A tryptophan on a β-strand, flanked by loops and a short helix, was the most distinctive residue of the site on the target, a nuclear transport factor 2 family protein from Sphaerotilaceae. All structures were computed, and every statement about binding is a prediction from those models rather than a measurement.

Target sequence: MTQGDEGLPTDPGLRRVGLYWALMQARDWAGAEALLHPSAACRWRATRERFDGAAAIVGVNAAYPEGWTIHLLALHRLGPDEALSVVRVDHDGRSFWAHSHVRFEGEWIAQLDEYWADAQAAPAWREGLDGRTLTPADARPGMPLDPALWT

Starting minibinder, 91 residues: MSLEEKVEEVVKRKAREKIEKELKESKSQLAYVKFPIEVDGKEFLVKVLVFRSSGKVKAPVFEKDPETGRYKEFDTLKLRIEEFGLEELLN

A model of the two together, with the target as the first chain:
Amino acid sequence: MTQGDEGLPTDPGLRRVGLYWALMQARDWAGAEALLHPSAACRWRATRERFDGAAAIVGVNAAYPEGWTIHLLALHRLGPDEALSVVRVDHDGRSFWAHSHVRFEGEWIAQLDEYWADAQAAPAWREGLDGRTLTPADARPGMPLDPALWT
Amino acid sequence: MSLEEKVEEVVKRKAREKIEKELKESKSQLAYVKFPIEVDGKEFLVKVLVFRSSGKVKAPVFEKDPETGRYKEFDTLKLRIEEFGLEELLN
Repeated sequence: MTQGDEGLPTDPGLRRVGLYWALMQARDWAGAEALLHPSAACRWRATRERFDGAAAIVGVNAAYPEGWTIHLLALHRLGPDEALSVVRVDHDGRSFWAHSHVRFEGEWIAQLDEYWADAQAAPAWREGLDGRTLTPADARPGMPLDPALWT
Repeated sequence: MSLEEKVEEVVKRKAREKIEKELKESKSQLAYVKFPIEVDGKEFLVKVLVFRSSGKVKAPVFEKDPETGRYKEFDTLKLRIEEFGLEELLN
């Protein structure tokens, strides 16, 4: 069993992704950019948007209206150069989730392929289906996002 | 002198003042500066990351493809803040 501080991952790639989200939560845009390959790209699949370059990736996150809080829910190593992160973002009483498929080039985050989902009411046509219940709103605090814990 | 050694020399020479300024102006756990260099006719983008809690310094150097403008990692220098004489600025 390997265990780091606060029960956080010890895998260097996972720590890099965790640090990325911690710096985003801290609004440390320069720090977040530092972890990205300069030719990195981010894709938002649902909106068919692509952001090319480390500055563009950080810039779109920096431009989002303030009031949001990131909760890092999961980190998984998928392969030698691949990881998955799951975050929930809470903003103005609403939640958004991102599943981010991360690819590295060397130590650097080079691709972010992201699927964002908004909280929404269940469609009415599913009311009354057998085996269907509603679950409580996701309130998981996630992993600690102090950048010092991830360096 | 190899290209790698020439690049390292230029990086160390140009980085100190930039790191010093950044460490004085920011308390981020990851102090970060970037700057271009040219060595033997080749363009590079240098990034310097200072991990404040440990004093580790990583300086990835990316070579620019002149035709596409895209970067490829050339080398990553692994140094200590003490090599710059700036350890007193880590908090």

The binder laid a four-stranded sheet across the site. Its L49, P60, F62 and E73 surrounded the target's tryptophan, W108, while its L30 and Y32 rested on the target helix spanning A30 to L35. Each variant was made from the working design, the best one up to that point.

The swap F51→Q, on the binder's second strand, was predicted to diminish binding sharply. Phenylalanine had rested against the target's terminal T151, which glutamine only grazed. Binder L30 also lost target G31 and L35, and binder L49 lost target W108, suggesting that the ring helped seat the neighbouring hydrophobic side chains.

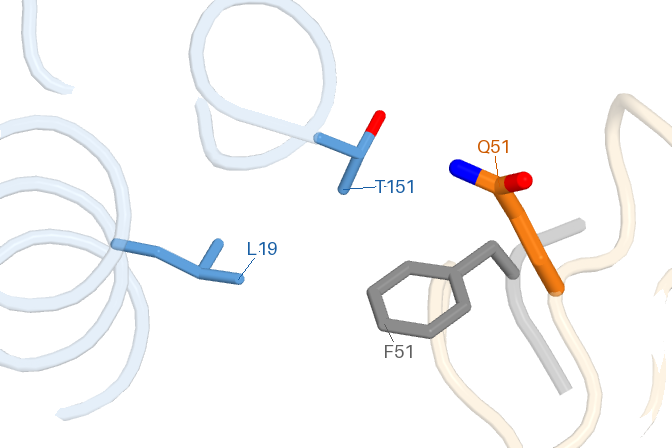
F51→Q beside target L19 and T151, with the old side chain in gray, the new one in orange and target residues in blue. Here and below, any dashes link polar atoms that lie close in one sampled model; the text follows the consensus of the predictions, so the two can differ.

Y32→L, on the first strand, greatly diminished predicted binding. The tyrosine had covered target A30, E33 and A34, and the variant could not be placed reliably on the target. A broad ring may suit this alanine-rich helix face better than a shorter, branched side chain.

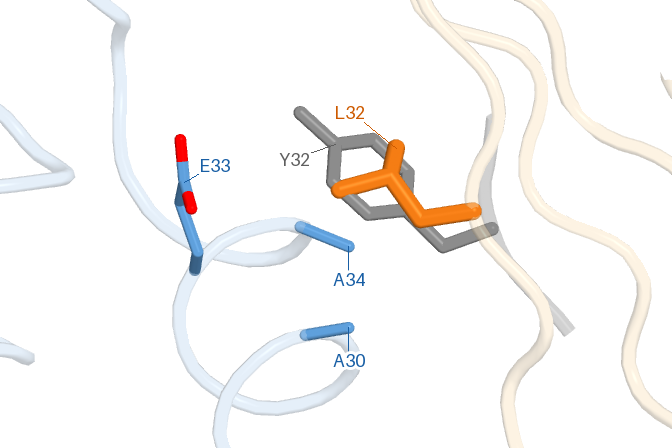
Y32→L with target A30, E33 and A34.

With F62→M, on the third strand, binding was expected to diminish steeply. The phenylalanine had touched target H37, P38 and W108, whereas methionine yielded no dependable arrangement of the complex. Although hydrophobic, its flexible chain probably could not replace a flat face among these three rings.

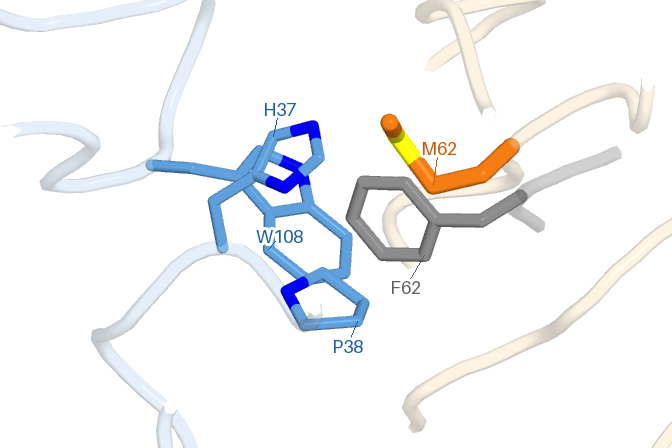
F62→M with target H37, P38 and W108.

S53→N, in a binder loop, was predicted to boost binding and entered the working design. Asparagine kept the serine's hydrogen bond to target T151 and added one to the backbone of target A148. The longer reach of the amide plausibly explained the gain.

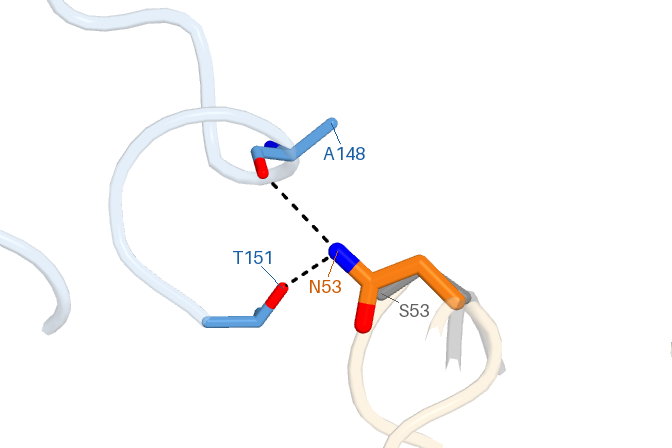
S53→N with target A148 and T151.

The pair L30→A/E73→D, on the first and fourth strands, strongly diminished modelled binding. The leucine had nestled against target G31 and L35, and the glutamate had hydrogen-bonded to target W108. With both shortened, no credible binding mode emerged, and either loss of reach could have been responsible.

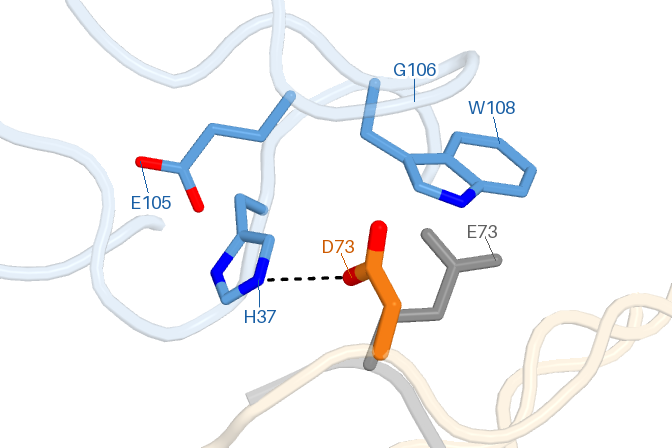
E73→D with target H37, E105, G106 and W108.

For P60→F, on the third strand, the prediction was much diminished binding. Proline had sat directly against target W108, and the variant's placement was uncertain. The bulky phenyl ring may have found too little room between the sheet and the tryptophan.

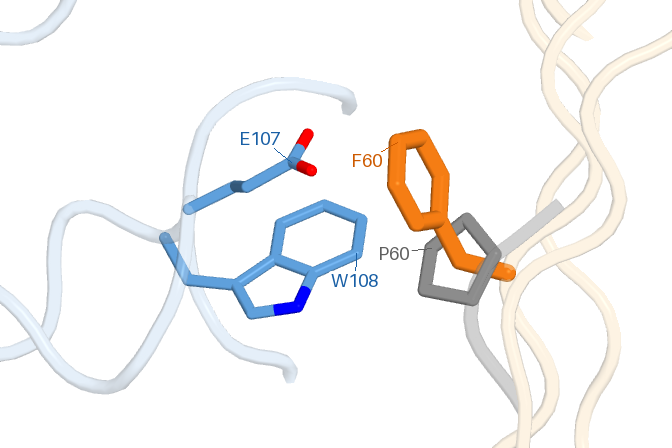
P60→F with target E107 and W108.

V10→I, in the binder's first helix, boosted predicted binding and was carried forward. Neither residue made lasting contact with the target, so the interface did not explain the result. The extra carbon might have improved packing within the binder.

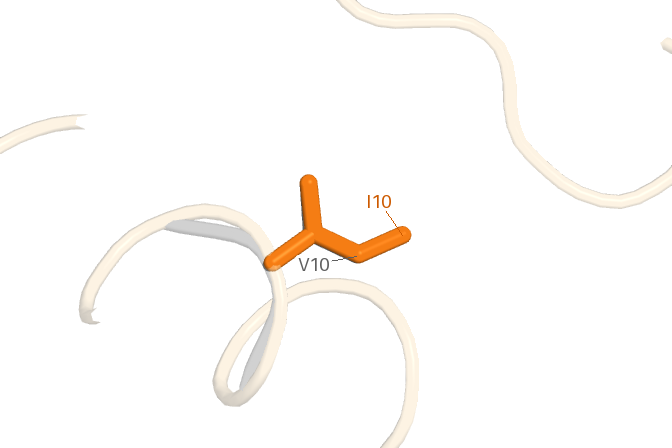
V10→I, with no target residue near enough to be drawn.

K78→I, on the fourth strand, left expected binding essentially unchanged and was not kept. The lysine's salt bridge to target E107 disappeared, and isoleucine found no steady partner, while binder K58 gained contact with target W108. The bridge was apparently dispensable, or its loss was offset.

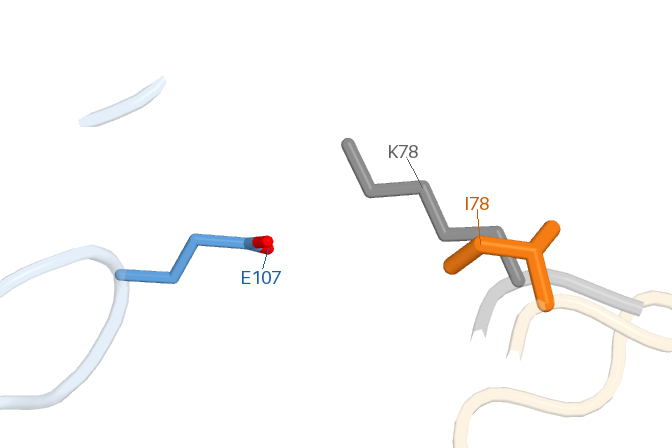
K78→I with target E107.

Combining a loop swap with one on the third strand, S28→L/F62→Y was predicted to diminish binding severely. Leucine could not keep the serine's hydrogen bond to target D28, and tyrosine retained target H37 and P38 but lost W108. Binder Q29, L30 and Y32 also parted from target P147, L35 and E33, respectively. The sheet seemed to have shifted, though neither swap could be blamed individually.

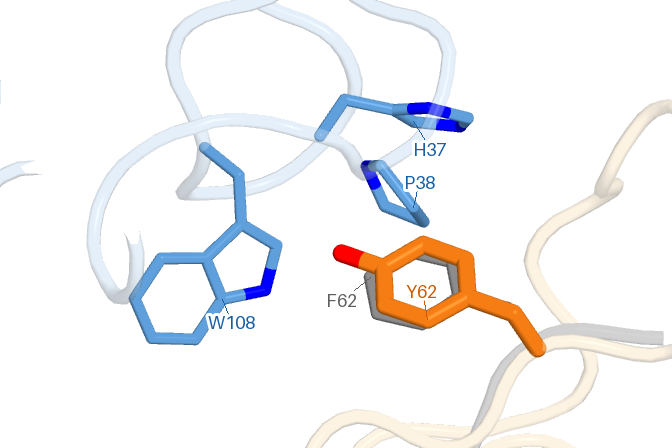
F62→Y with target H37, P38 and W108.

Predicted binding held about level with K58→H, on the third strand, and the lysine stayed. It had formed a salt bridge with target E107 while lying near the positively charged target R16, and histidine scarcely reached either. Losing an attraction and a repulsion together may have cancelled out.

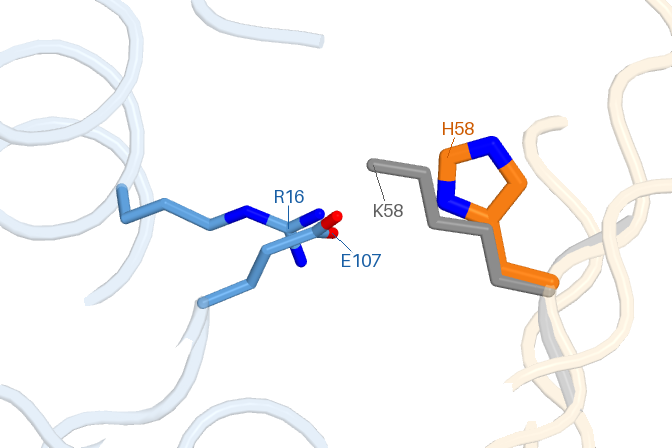
K58→H with target R16 and E107.

E22→K/P60→A was expected to boost binding, and both swaps joined the working design. Position 22, on the first helix, had no persistent target contact before or after. Alanine preserved the proline's contact with target W108, and binder K47 gained one with target P38. Alanine may have favoured a more regular strand while staying small enough to fit, but its effect could not be separated from that of the charge reversal.

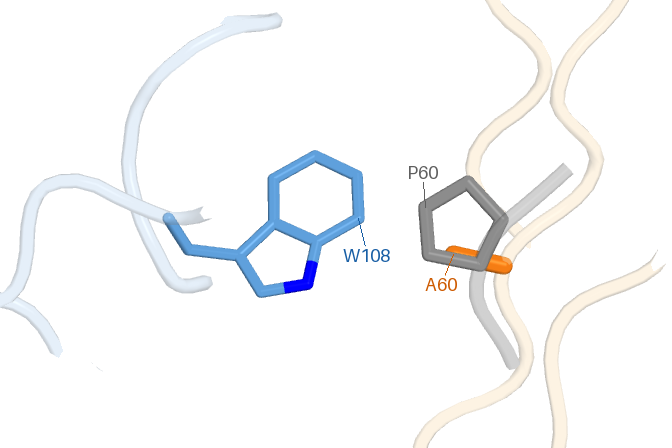
P60→A with target W108.

On the first strand, L30→K diminished computed binding by a wide margin. Leucine had covered target G31, A34 and L35, whereas lysine lay against target T151 instead. Binder S28 lost its hydrogen bond to target D28, and binder Q29 left target P147 and A148. A hydrogen bond gained between binder K47 and the backbone of target E33 did not compensate. The nonpolar patch probably accommodated a charge poorly.

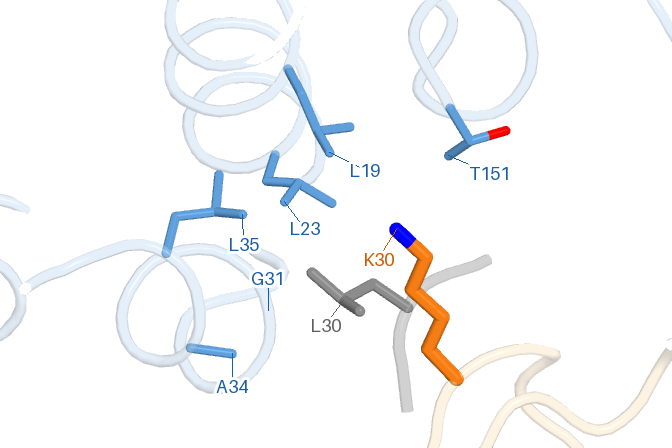
L30→K with target L19, L23, G31, A34, L35 and T151.

The variant K58→N/K78→N was predicted to diminish binding greatly. By then binder K58 both paired with target E107 and leaned on W108, while K78 only brushed E107. Neither asparagine made substantial contact. Since each lysine had earlier been replaced alone with little effect, one positive charge near E107 may have been needed, although the replacements and the working design also differed.

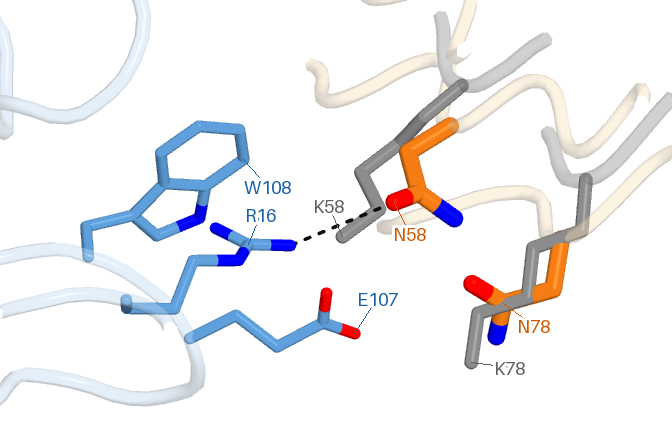
K58→N/K78→N with target R16, E107 and W108.

Modelled binding was heavily diminished by F62→N/K78→H. The phenylalanine had bridged target H37, P38 and W108, the lysine had hardly reached target E107, and the variant had no trustworthy docked position. Loss of the phenyl ring was the likelier cause, given the earlier methionine result, but this pair did not isolate it.

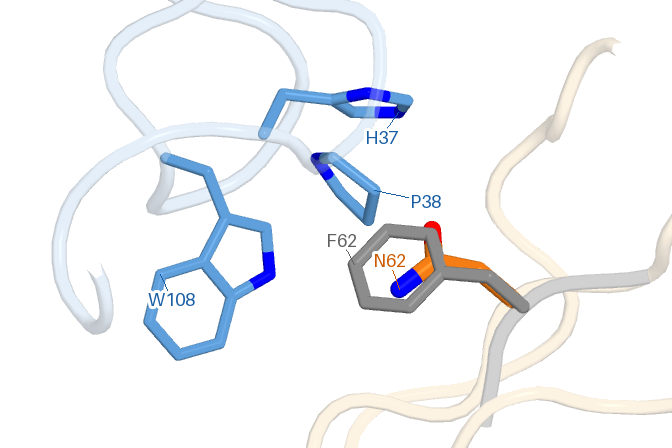
F62→N with target H37, P38 and W108.

F51→Q/E73→S was expected to diminish binding drastically. Glutamine maintained the contact with target T151 this time, but serine lost the glutamate's hydrogen bond to target W108. Because F51→Q had been costly alone in the starting design, the value of that hydrogen bond remained unresolved.

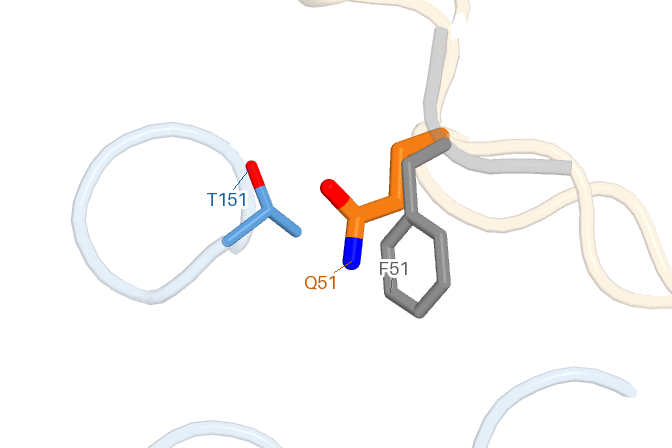
F51→Q with target T151.

The best design overall carried V10→I/E22→K/S53→N/P60→A and was predicted to bind far better than the start, with a confidently modelled interface. In that model, binder N53 retained its hydrogen bond to target T151 but not the one to A148.

Final sequence: MSLEEKVEEIVKRKAREKIEKKLKESKSQLAYVKFPIEVDGKEFLVKVLVFRNSGKVKAAVFEKDPETGRYKEFDTLKLRIEEFGLEELLN

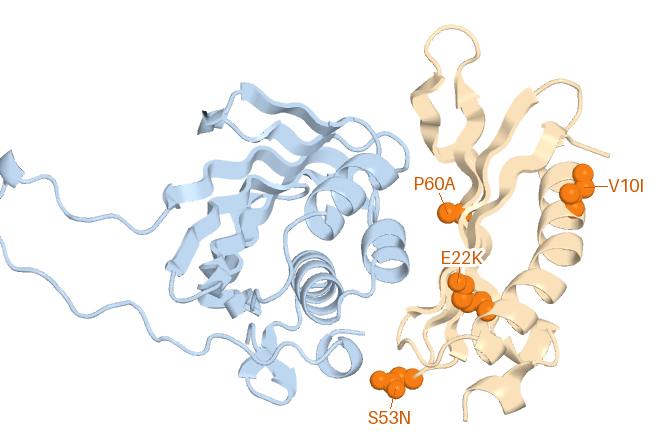
The final complex, with the target in pale blue, the binder in pale orange and side chains that differ from the start as orange spheres.

For this target, the predictions favoured a sheet with closely fitted nonpolar side chains: phenylalanine at binder position 62 against target H37, P38 and W108, leucine at 30 and tyrosine at 32 over the target helix, and phenylalanine at 51 beside target T151. They also favoured a small residue at binder position 60, facing W108, and asparagine at 53 near the target's C-terminus. At least one lysine near target E107 appeared useful. The hydrogen bonds from binder S28 to target D28 and from binder E73 to target W108 seemed prudent to keep, although neither residue was swapped alone. The changes to avoid, by these predictions, were bulk at 60, a positive charge at 30, loss of the rings at 32, 51 or 62, and removal of the lysines at 58 and 78 together.